# Mutating an antibody Fv against zebrafish TBCC domain-containing protein 1

The starting design was an antibody Fv modelled against TBCC domain-containing protein 1 (tbccd1) from Danio rerio. All structures and binding effects described here were computed, and none was measured.

Target sequence, which may be one domain of the protein: PPGSRLVLMSQVCKQTLAKDSEKLNDVNIKLHRCSEAFIYLLSPLWSVTLDKCRNSTLVLGPVRTSVHIQSCENVRVVCVAGRLTIGGSFNCTIHSLTPTRPLLLPGNASLTLGPFHTQYPTLEDHMASAGLAVVPNLWNQPLLFGV

Starting design: VH: QVQLVQSGAEVKKPGASVKVSCKASGYTFTRYAMNWMRQAPGQGLEWMGWISPIFGTTRYADKFQGRVTFTLDTSISTAYMELSRLRSDDTAVYYCARDYGFTWEFDYWGQGTLVTVSS VL: DVVMTQSPLSLPVTLGQPASISCRSSQSLVHSDGKTYLHWYLQKPGQSPQLLIYKVSNRDSGVPDRFSGSGSGTDFTLKISRVEAEDVGVYYCMQGTYYPYTFGQGTKLEIK

In silico complex, binder last:
């Protein structure tokens, strides 16, 4: 069933990890302590959490529910997501298409937000599959929470 | 039929820049990354980095960081490598090669471009 | 950086005889996805390199079955069961598991 599986990708270091398998469809992804990595997950996903990743680039297929970025440093993320939350992160760049206001929690510094501008052959099908076809993009309207 | 055709040989002075083109045909350009390698005369192969058409994402070998720039023009299926502040030890044949999926298998290579740096 | 060490660096072989080239990496080439990104290329005289074997043991399209690859972890071998004149050139192993991606020094195969 959608959203019932968790895939943990821990300590991917100095590698490029690319997945576009239908086995990742509607899976929850946790990326933990990845460093100096390029990670491409080009499937429609249920949720994604980045925790304690550094010096890495992530390119995600559409994420039905949420992308959470916490405690990351020098990370670039490209995503389409239902919701986007960022906390405790330094010198990170997020290019997104999201129909909700990005939520910025305490502890961030030197964040750059930008619009999603990416294409791959099955992107439109994946966006439809994730319920994110034809939605407004609120990337530039972040909501600050806390001090 | 997959083909990678590179620009012609170049002679440069130290301190100059060179830009090598690599025109692709016979495949969907936007589905493969382009890698750049070089080979100094009588020496082995050295990986310089790659560029992915999906986002223009680049990875440069640390040795070249700050001196090399990879770009793409997807409208003409062409990749470019520009190397600046040339030194005599940059004399080499420069190759483009496509990346077979995300496996870093270089299944087709350009013919090579000789760049000679001499004072 | 992962250092790739080939032996021998020069390999004179009589036509029709087998040849074997060793490649050793300074650390395991097993990727976090469980695959091993060790590849072999052949550069014939005056030509660009061409892919021969990918991911340890898989022959690229059009590569004769006299070529085979094997190994795991840090130790890899390319074998040619019967060397032919067209096999002359420099053979390189290459790892694509860890950046920066690195090549061995090359093994020059010659007919003696």
């Amino acid at each position: 069933p959608p959203g019932s599986r968790l895939v943990l990708m821990s300590q991917v270091c100095k590698q490029t990890l690319a997945k576009d398998s239908e086995k990742l469809n509607d899976v929850n992804i946790k990326l933990h302590r990845c460093s100096e990595a390029f990670i491409y997950l080009l499937s429609p996903l249920w949720s994604v959490t980045l925790d304690k990743c550094r010096n890495s680039t992530l390119v995600l297929g559409p994420v039905r529910t949420s992308v959470h970025i916490q405690s990351c440093e020098n990370v670039r993320v490209v995503c389409v997501a239902g919701r986007l939350t960022i906390g405790g992160s330094f010198n990170c760049t997020i290019h997104s298409l999201t129909p909700t206001r990005p939520l910025l929690l305490p502890g961030n510094a030197s964040l750059t937000l930008g619009p999603f501008h990416t294409q791959y052959p099955t992107l439109e099908d994946h966006m439809a599959s994730a319920g994110l076809a034809v939605v407004p993009n609120l990337w530039n309207q972040p909501l600050l929470f806390g001090v | 039929q997959v083909q990678l055709v590179q620009s012609g040989a170049e002679v440069k002075k130290p301190g100059a820049s060179v830009k090598v083109s690599c025109k692709a045909s016979g495949y969907t350009f936007t589905r493969y990354a382009m890698n750049w390698m070089r080979q100094a005369p009588g020496q082995g192969l050295e990986w310089m980095g790659w560029i992915s058409p999906i986002f223009g994402t680049t990875r440069y070998a640390d040795k070249f960081q700050g001196r090399v720039t990879f770009t793409l023009d997807t409208s003409i299926s062409t990749a470019y490598m520009e190397l600046s502040r040339l030194r005599s030890d940059d004399t080499a044949v420069y190759y483009c090669a496509r990346d077979y999926g995300f496996t870093w298998e270089f299944d087709y290579w350009g013919q090579g471009t000789l760049v000679t740096v001499s004072s | 950086d992962v250092v790739m060490t080939q032996s021998p660096l020069s390999l004179p072989v009589t036509l029709g005889q087998p040849a074997s080239i060793s490649c050793r990496s300074s650390q395991s080439l097993v990727h976090s996805d469980g695959k091993t990104y060790l590849h072999w290329y052949l550069q014939k005289p005056g030509q660009s390199p061409q892919l021969l074997i990918y991911k340890v043991s898989n022959r690229d399209s059009g590569v004769p079955d006299r070529f085979s690859g094997s190994g795991s972890g840090t130790d890899f071998t390319l074998k040619i069961s019967r060397v032919e004149a067209e096999d002359v050139g420099v053979y390189y192993c290459m790892q694509g598991t860890y950046y920066p991606y690195t090549f061995g020094q090359g093994t020059k195969l010659e007919i003696k």

The prefixes H: and L: mark the antibody's heavy and light chains, and residues without a prefix belong to the target. Numbering runs sequentially along each chain.

The light chain sat against the target segment from Lys14 to Leu17. In CDR-L1, L:His31 packed against Gln15 and Leu17 and hydrogen-bonded to the Thr16 backbone, while L:Ser32 hydrogen-bonded to Gln15. In CDR-L3, L:Tyr98 lay against Lys14 and Gln15, and L:Tyr99 made a backbone-to-backbone hydrogen bond with Lys14.

The heavy chain covered a largely hydrophobic surface. In CDR-H2, H:Trp50 met Phe38 and Tyr40, H:Arg59 rested on Phe38, and H:Phe55 reached Val59, Val78 and Thr118. From CDR-H3, H:Phe102 contacted Ala18 and Tyr40, and H:Trp104 contacted Thr16. Each design was compared with its parent sequence, the best design up to that point.

## 1. H:Thr57Ile, H:Thr58Glu and H:Arg59Lys

These CDR-H2 mutations were flagged for a slight gain in predicted affinity. H:Thr57 had only grazed the target, whereas isoleucine packed against Phe38 and the target's own Thr57. H:Glu58 remained at the edge of Phe38, and H:Lys59 lay on that ring as arginine had. The added nonpolar contact may have helped, although the three mutations were not separated. This design became the parent sequence.

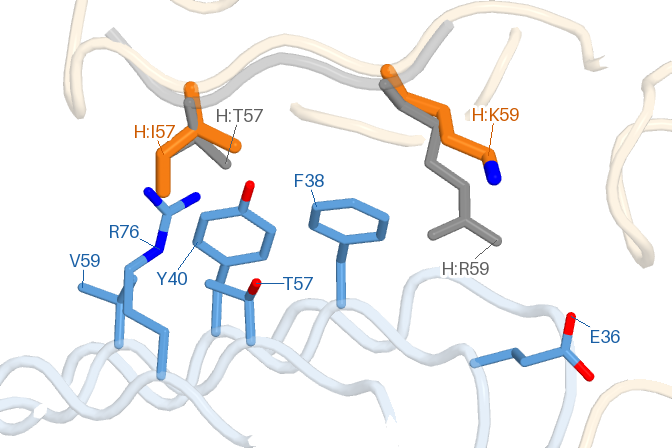
H:Thr57Ile and H:Arg59Lys near target Phe38, Tyr40 and Thr57, with old side chains in gray, new ones in orange and target residues in blue. In every panel, a dashed line is a polar contact in that particular model; a bond that most other predictions lack is treated as absent in the text.

## 2. H:Trp50Phe, H:Phe102Val and L:Tyr98Phe

With these three mutations, predicted binding weakened. H:Trp50 had rested on Phe38, but phenylalanine made no lasting contact. H:Phe102 had spanned Thr16, Ala18 and Tyr40, while valine reached only Thr16. Without its hydroxyl, L:Phe98 merely brushed Cys13, Lys14 and Gln15, where tyrosine had packed against the latter two.

Elsewhere, H:Ile57 gained Tyr40 and the L:Thr97 backbone bonded to Gln15, but H:Ile54 lost Tyr120. The smaller side chains probably filled the interface less well, though none could be blamed individually. The parent sequence was kept.

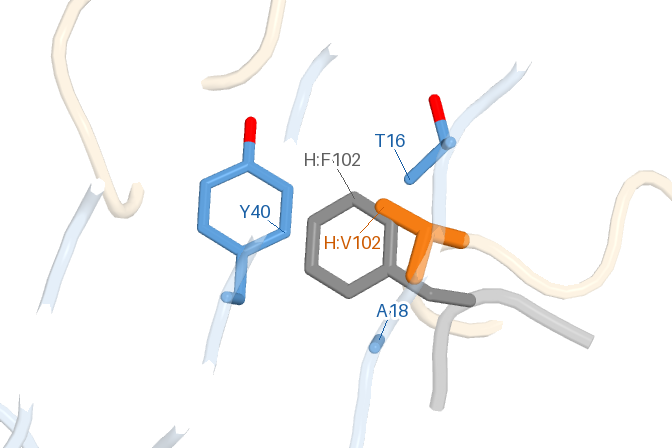
H:Phe102Val beside target Thr16, Ala18 and Tyr40.

## 3. H:Ile57Val, H:Glu58Thr and H:Thr103Lys

In this variant, predicted recognition of the target was better. H:Val57 kept the contact with Phe38 but gave up target Thr57, and H:Thr58 skimmed Phe38 as glutamate had. In CDR-H3, neither H:Thr103 nor its lysine replacement engaged the target steadily. A hydrogen bond appeared between the L:Thr97 backbone and Gln15, but it had also appeared in design 2, so the contacts did not clearly explain the gain. All three mutations passed into the new parent sequence.

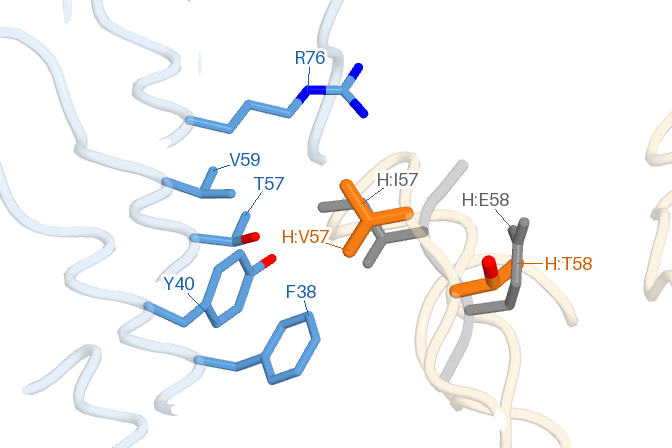
H:Ile57Val and H:Glu58Thr near target Phe38, Tyr40 and Thr57.

## 4. H:Val57Thr, H:Thr58Glu and L:Gly96Ala

The prediction for these mutations was little or no change in affinity. Threonine resembles valine in shape but has a hydroxyl in place of one methyl group. H:Thr57 exchanged valine's packing on Phe38 for glancing contact with Phe38, Tyr40 and Arg76. H:Glu58 stayed peripheral, and L:Ala96 in CDR-L3, like glycine, had no stable partner on the target.

H:Arg31 gained Pro121, H:Phe102 gained Leu42 and H:Trp104 gained Leu17, while L:Tyr98 lost Lys14. The rearrangement brought no net benefit, and the parent sequence stood.

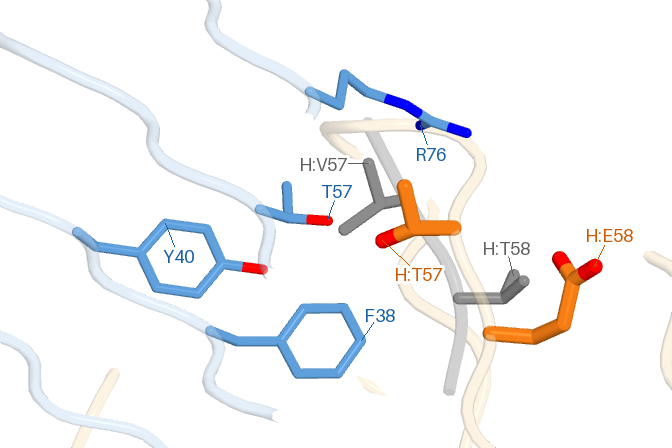
H:Val57Thr and H:Thr58Glu near target Phe38, Tyr40 and Arg76.

## 5. H:Arg31Tyr, H:Val57Thr and H:Thr58Glu

With this combination, modelled binding held steady. In CDR-H1, H:Tyr31 packed against Pro121, which arginine had only brushed; aromatic rings often pair well with proline. H:Thr57 traded packing on Phe38 for a hydrogen bond to Tyr40, and H:Glu58 lay loosely by Phe38 and Arg76.

H:Ile54 gained a backbone hydrogen bond with Gln119 and packing against Gln119 and Pro121. However, H:Phe102 lost Ala18 and L:Thr97 lost its bond to Gln15, so gains and losses may have cancelled. The mutations were not carried forward.

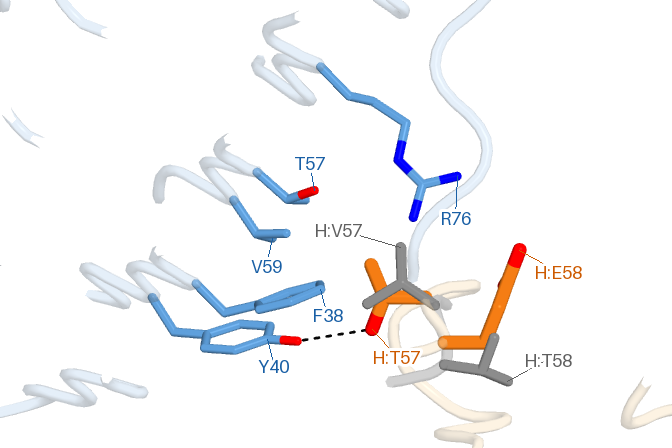
H:Val57Thr and H:Thr58Glu with target Phe38, Tyr40, Val59 and Arg76.

## 6. H:Val57Thr, H:Thr58Glu and L:Tyr37Trp

In this variant, computed recognition of the target was about the same. H:Thr57 again replaced valine's Phe38 contact with a hydrogen bond to Tyr40, and H:Glu58 remained marginal. Neither L:Tyr37 nor the larger tryptophan held a contact with the target from this CDR-L1 position. H:Arg31 picked up Pro121 and H:Phe55 picked up His95 and His117, while the bond from L:Thr97 to Gln15 disappeared. The parent sequence was retained.

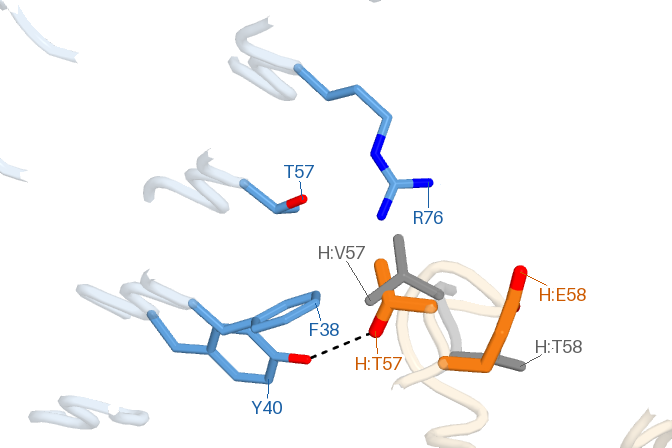
H:Val57Thr and H:Thr58Glu beside target Phe38, Tyr40 and Thr57.

## 7. H:Ala33Tyr, H:Val57Thr and H:Thr58Glu

These mutations were flagged for a slight loss of predicted affinity. H:Ala33 in CDR-H1 had made no persistent contact, whereas tyrosine reached far enough to hydrogen-bond to Tyr40. H:Thr57 lost valine's packing and only grazed Phe38 and Tyr40. H:Glu58 still skimmed Phe38, and H:Phe102 gained Leu42. The bulky tyrosine may have competed with H:Thr57 for Tyr40, leaving its new hydrogen bond of little value. The parent sequence was unchanged.

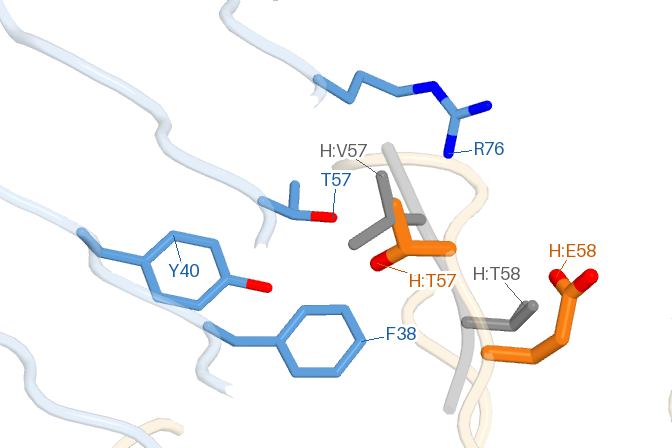
H:Val57Thr and H:Thr58Glu with target Phe38, Tyr40 and Arg76.

## 8. H:Val57Thr and H:Thr58Glu

With this pair alone, predicted binding improved. H:Thr57 hydrogen-bonded to Tyr40 instead of packing against Phe38, H:Glu58 stayed at the margin of Phe38, and no other contacts changed. A small hydroxyl-bearing side chain plausibly suited the polar end of Tyr40, although the glutamate's share could not be separated.

Designs 4 to 7 had each contained this pair plus one more mutation. The comparison suggested that L:Gly96Ala, H:Arg31Tyr, L:Tyr37Trp and H:Ala33Tyr had each erased its benefit: a neutral combination can conceal opposing effects. This design became the parent sequence.

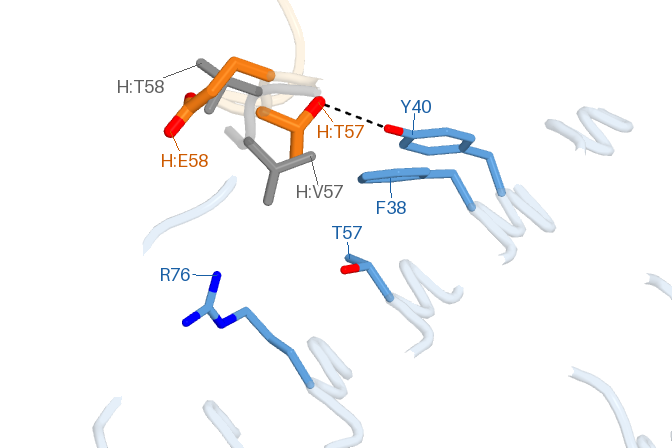
H:Val57Thr and H:Thr58Glu near target Phe38, Tyr40, Thr57 and Arg76.

## 9. H:Ala33Val and H:Gly101Ser

In this variant, predicted recognition of the target was intact but no better. Neither position, one in CDR-H1 and the other in CDR-H3, made a sustained contact before or after mutation. There appeared to be room for these modestly larger residues, but they added no interaction. The parent sequence was kept.

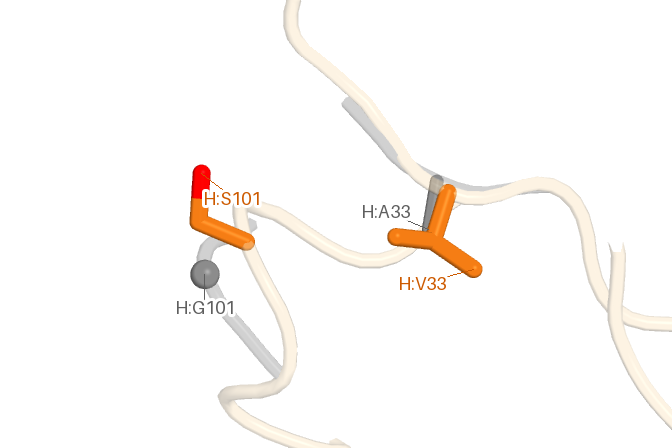
H:Gly101Ser and H:Ala33Val, with no target residue close enough to draw.

## 10. H:Ala33Val and L:Asn58Lys

The prediction for this pair was essentially unchanged affinity. H:Val33 again found no partner. L:Lys58 added a positive charge to CDR-L2 but, like asparagine, did not settle against the target. H:Ile54 gained packing against Tyr120 without evident benefit, and neither mutation was retained.

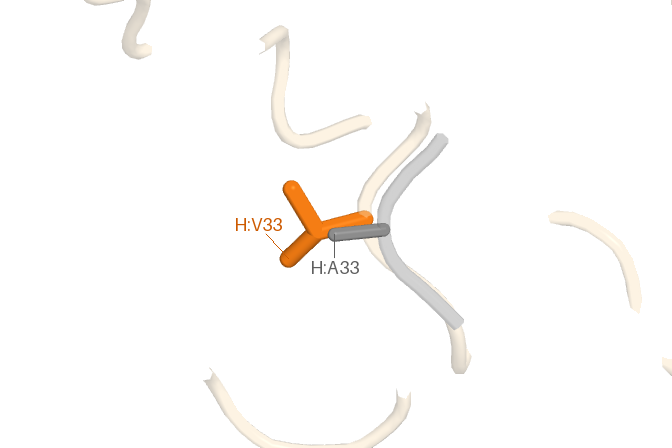
H:Ala33Val, with no target residue near enough to appear.

## 11. H:Ala33Val and H:Ser52Asn

With these mutations, computed binding held steady. H:Ser52 in CDR-H2 had lacked a stable contact, while the longer asparagine hydrogen-bonded to Tyr40. H:Val33 remained unengaged. A polar group must give up bonds to water when it enters an interface, which may explain why the new bond brought no advantage. The parent sequence stood.

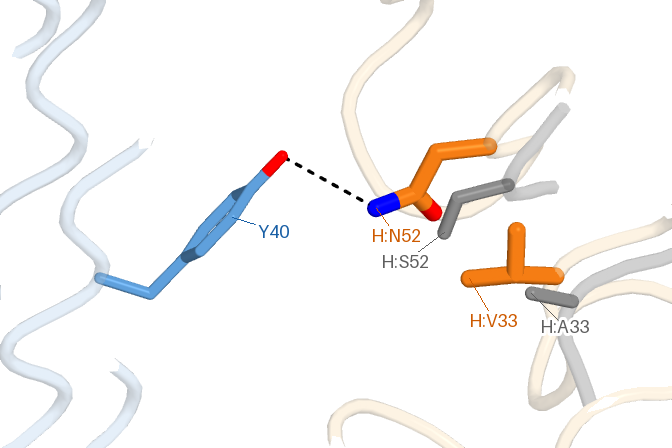
H:Ser52Asn and H:Ala33Val with target Tyr40.

## 12. H:Ala33Val and H:Lys103Arg

In this variant, modelled recognition of the target was much as before. Arginine preserved the positive charge of H:Lys103, and neither mutated position held a target contact before or after. Elsewhere, H:Asp62 came close to the like-charged Glu36, and L:Ser32 lost its backbone hydrogen bond to Gln15. Both changes looked unfavorable, yet the outcome did not reflect them. The parent sequence was retained.

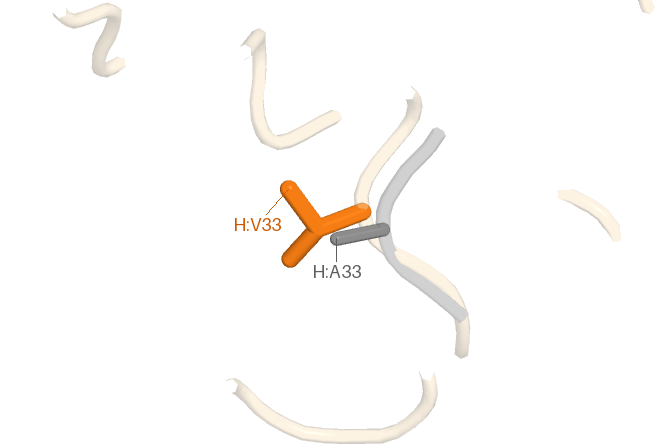
H:Ala33Val, with no target residue within drawing distance.

## 13. H:Phe55Met, L:His31Asn, L:Asp33Tyr, L:Thr97Leu and L:Tyr99Trp

These five mutations were flagged for a large loss of predicted affinity. The antibody could no longer be placed reliably on the target, so only the former contacts could be interpreted.

In the parent sequence, H:Phe55 had packed against Tyr40 and Leu42. L:His31 had contacted Gln15 and Leu17 and bonded to the Thr16 backbone, L:Asp33 had brushed Leu17, and the L:Thr97 backbone had bonded to Gln15. L:Tyr99 had packed against Lys14, Gln15 and Phe38 while hydrogen-bonding to Thr16 and the Lys14 backbone. Reshaping so many interface residues at once probably disrupted this network, but no single cause could be identified. The design was discarded.

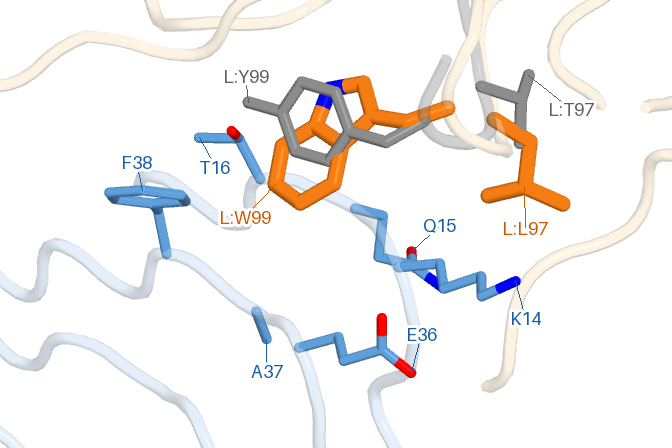
L:Tyr99Trp and L:Thr97Leu with target Lys14, Gln15, Thr16 and Phe38.

## 14. H:Thr30Ser, H:Ala33Val, H:Met34Ile, H:Gly56Asp and L:Gly34Asp

With these five mutations, predicted binding improved. None of the replaced residues had contacted the target steadily. Of the new ones, only H:Asp56 in CDR-H2 reached it, lightly touching Arg76. Attraction between those opposite charges may have helped, and the CDR-H1 and CDR-L1 mutations may have adjusted loop shape, but the contacts did not establish a cause. All five were carried forward.

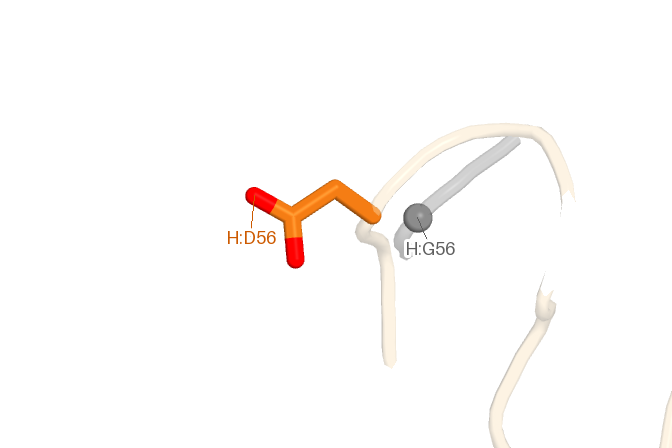
H:Gly56Asp, with no target residue close enough to be shown.

## The final design and what the target favors

Design 14 was the best overall. Its predicted binding was far better than that of the starting design, and its interface was modelled with confidence. It differed from the start by H:Thr30Ser, H:Ala33Val, H:Met34Ile, H:Gly56Asp, H:Thr58Glu, H:Arg59Lys, H:Thr103Lys and L:Gly34Asp.

Final design: VH: QVQLVQSGAEVKKPGASVKVSCKASGYTFSRYVINWMRQAPGQGLEWMGWISPIFDTEKYADKFQGRVTFTLDTSISTAYMELSRLRSDDTAVYYCARDYGFKWEFDYWGQGTLVTVSS VL: DVVMTQSPLSLPVTLGQPASISCRSSQSLVHSDDKTYLHWYLQKPGQSPQLLIYKVSNRDSGVPDRFSGSGSGTDFTLKISRVEAEDVGVYYCMQGTYYPYTFGQGTKLEIK

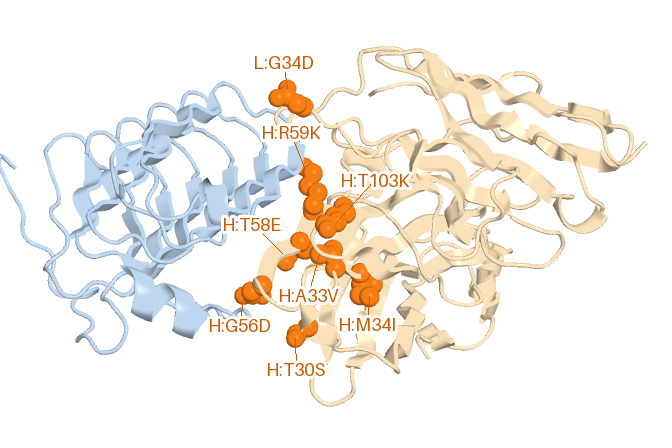
The final complex, with the target in pale blue, the antibody in pale orange and side chains that differ from the start as orange spheres.

The predictions favor large aromatic side chains over the target's strands: H:Trp50 on Phe38, H:Phe55 among Tyr40, Leu42, Val59 and Tyr120, H:Phe102 across Thr16, Ala18 and Tyr40, and H:Trp104 on Thr16. Beside them, they favor the small hydroxyl-bearing H:Thr57 bonded to Tyr40, accompanied by H:Glu58 and the long side chain of H:Lys59 on Phe38. An acidic residue near Arg76 is a more tentative preference.

Along Lys14 to Leu17, they favor rings that both pack and hydrogen-bond, namely L:His31 and L:Tyr99. These are supported at Gln15 by hydrogen bonds from L:Ser32 and the L:Thr97 backbone, and by packing from L:Tyr98.

The predictions argue against shrinking several interface aromatics together, or replacing the central light-chain contacts and H:Phe55 all at once. More mildly, they disfavor tyrosine at H:31 or H:33 and extra bulk at L:37 or L:96, even where such changes create a new contact.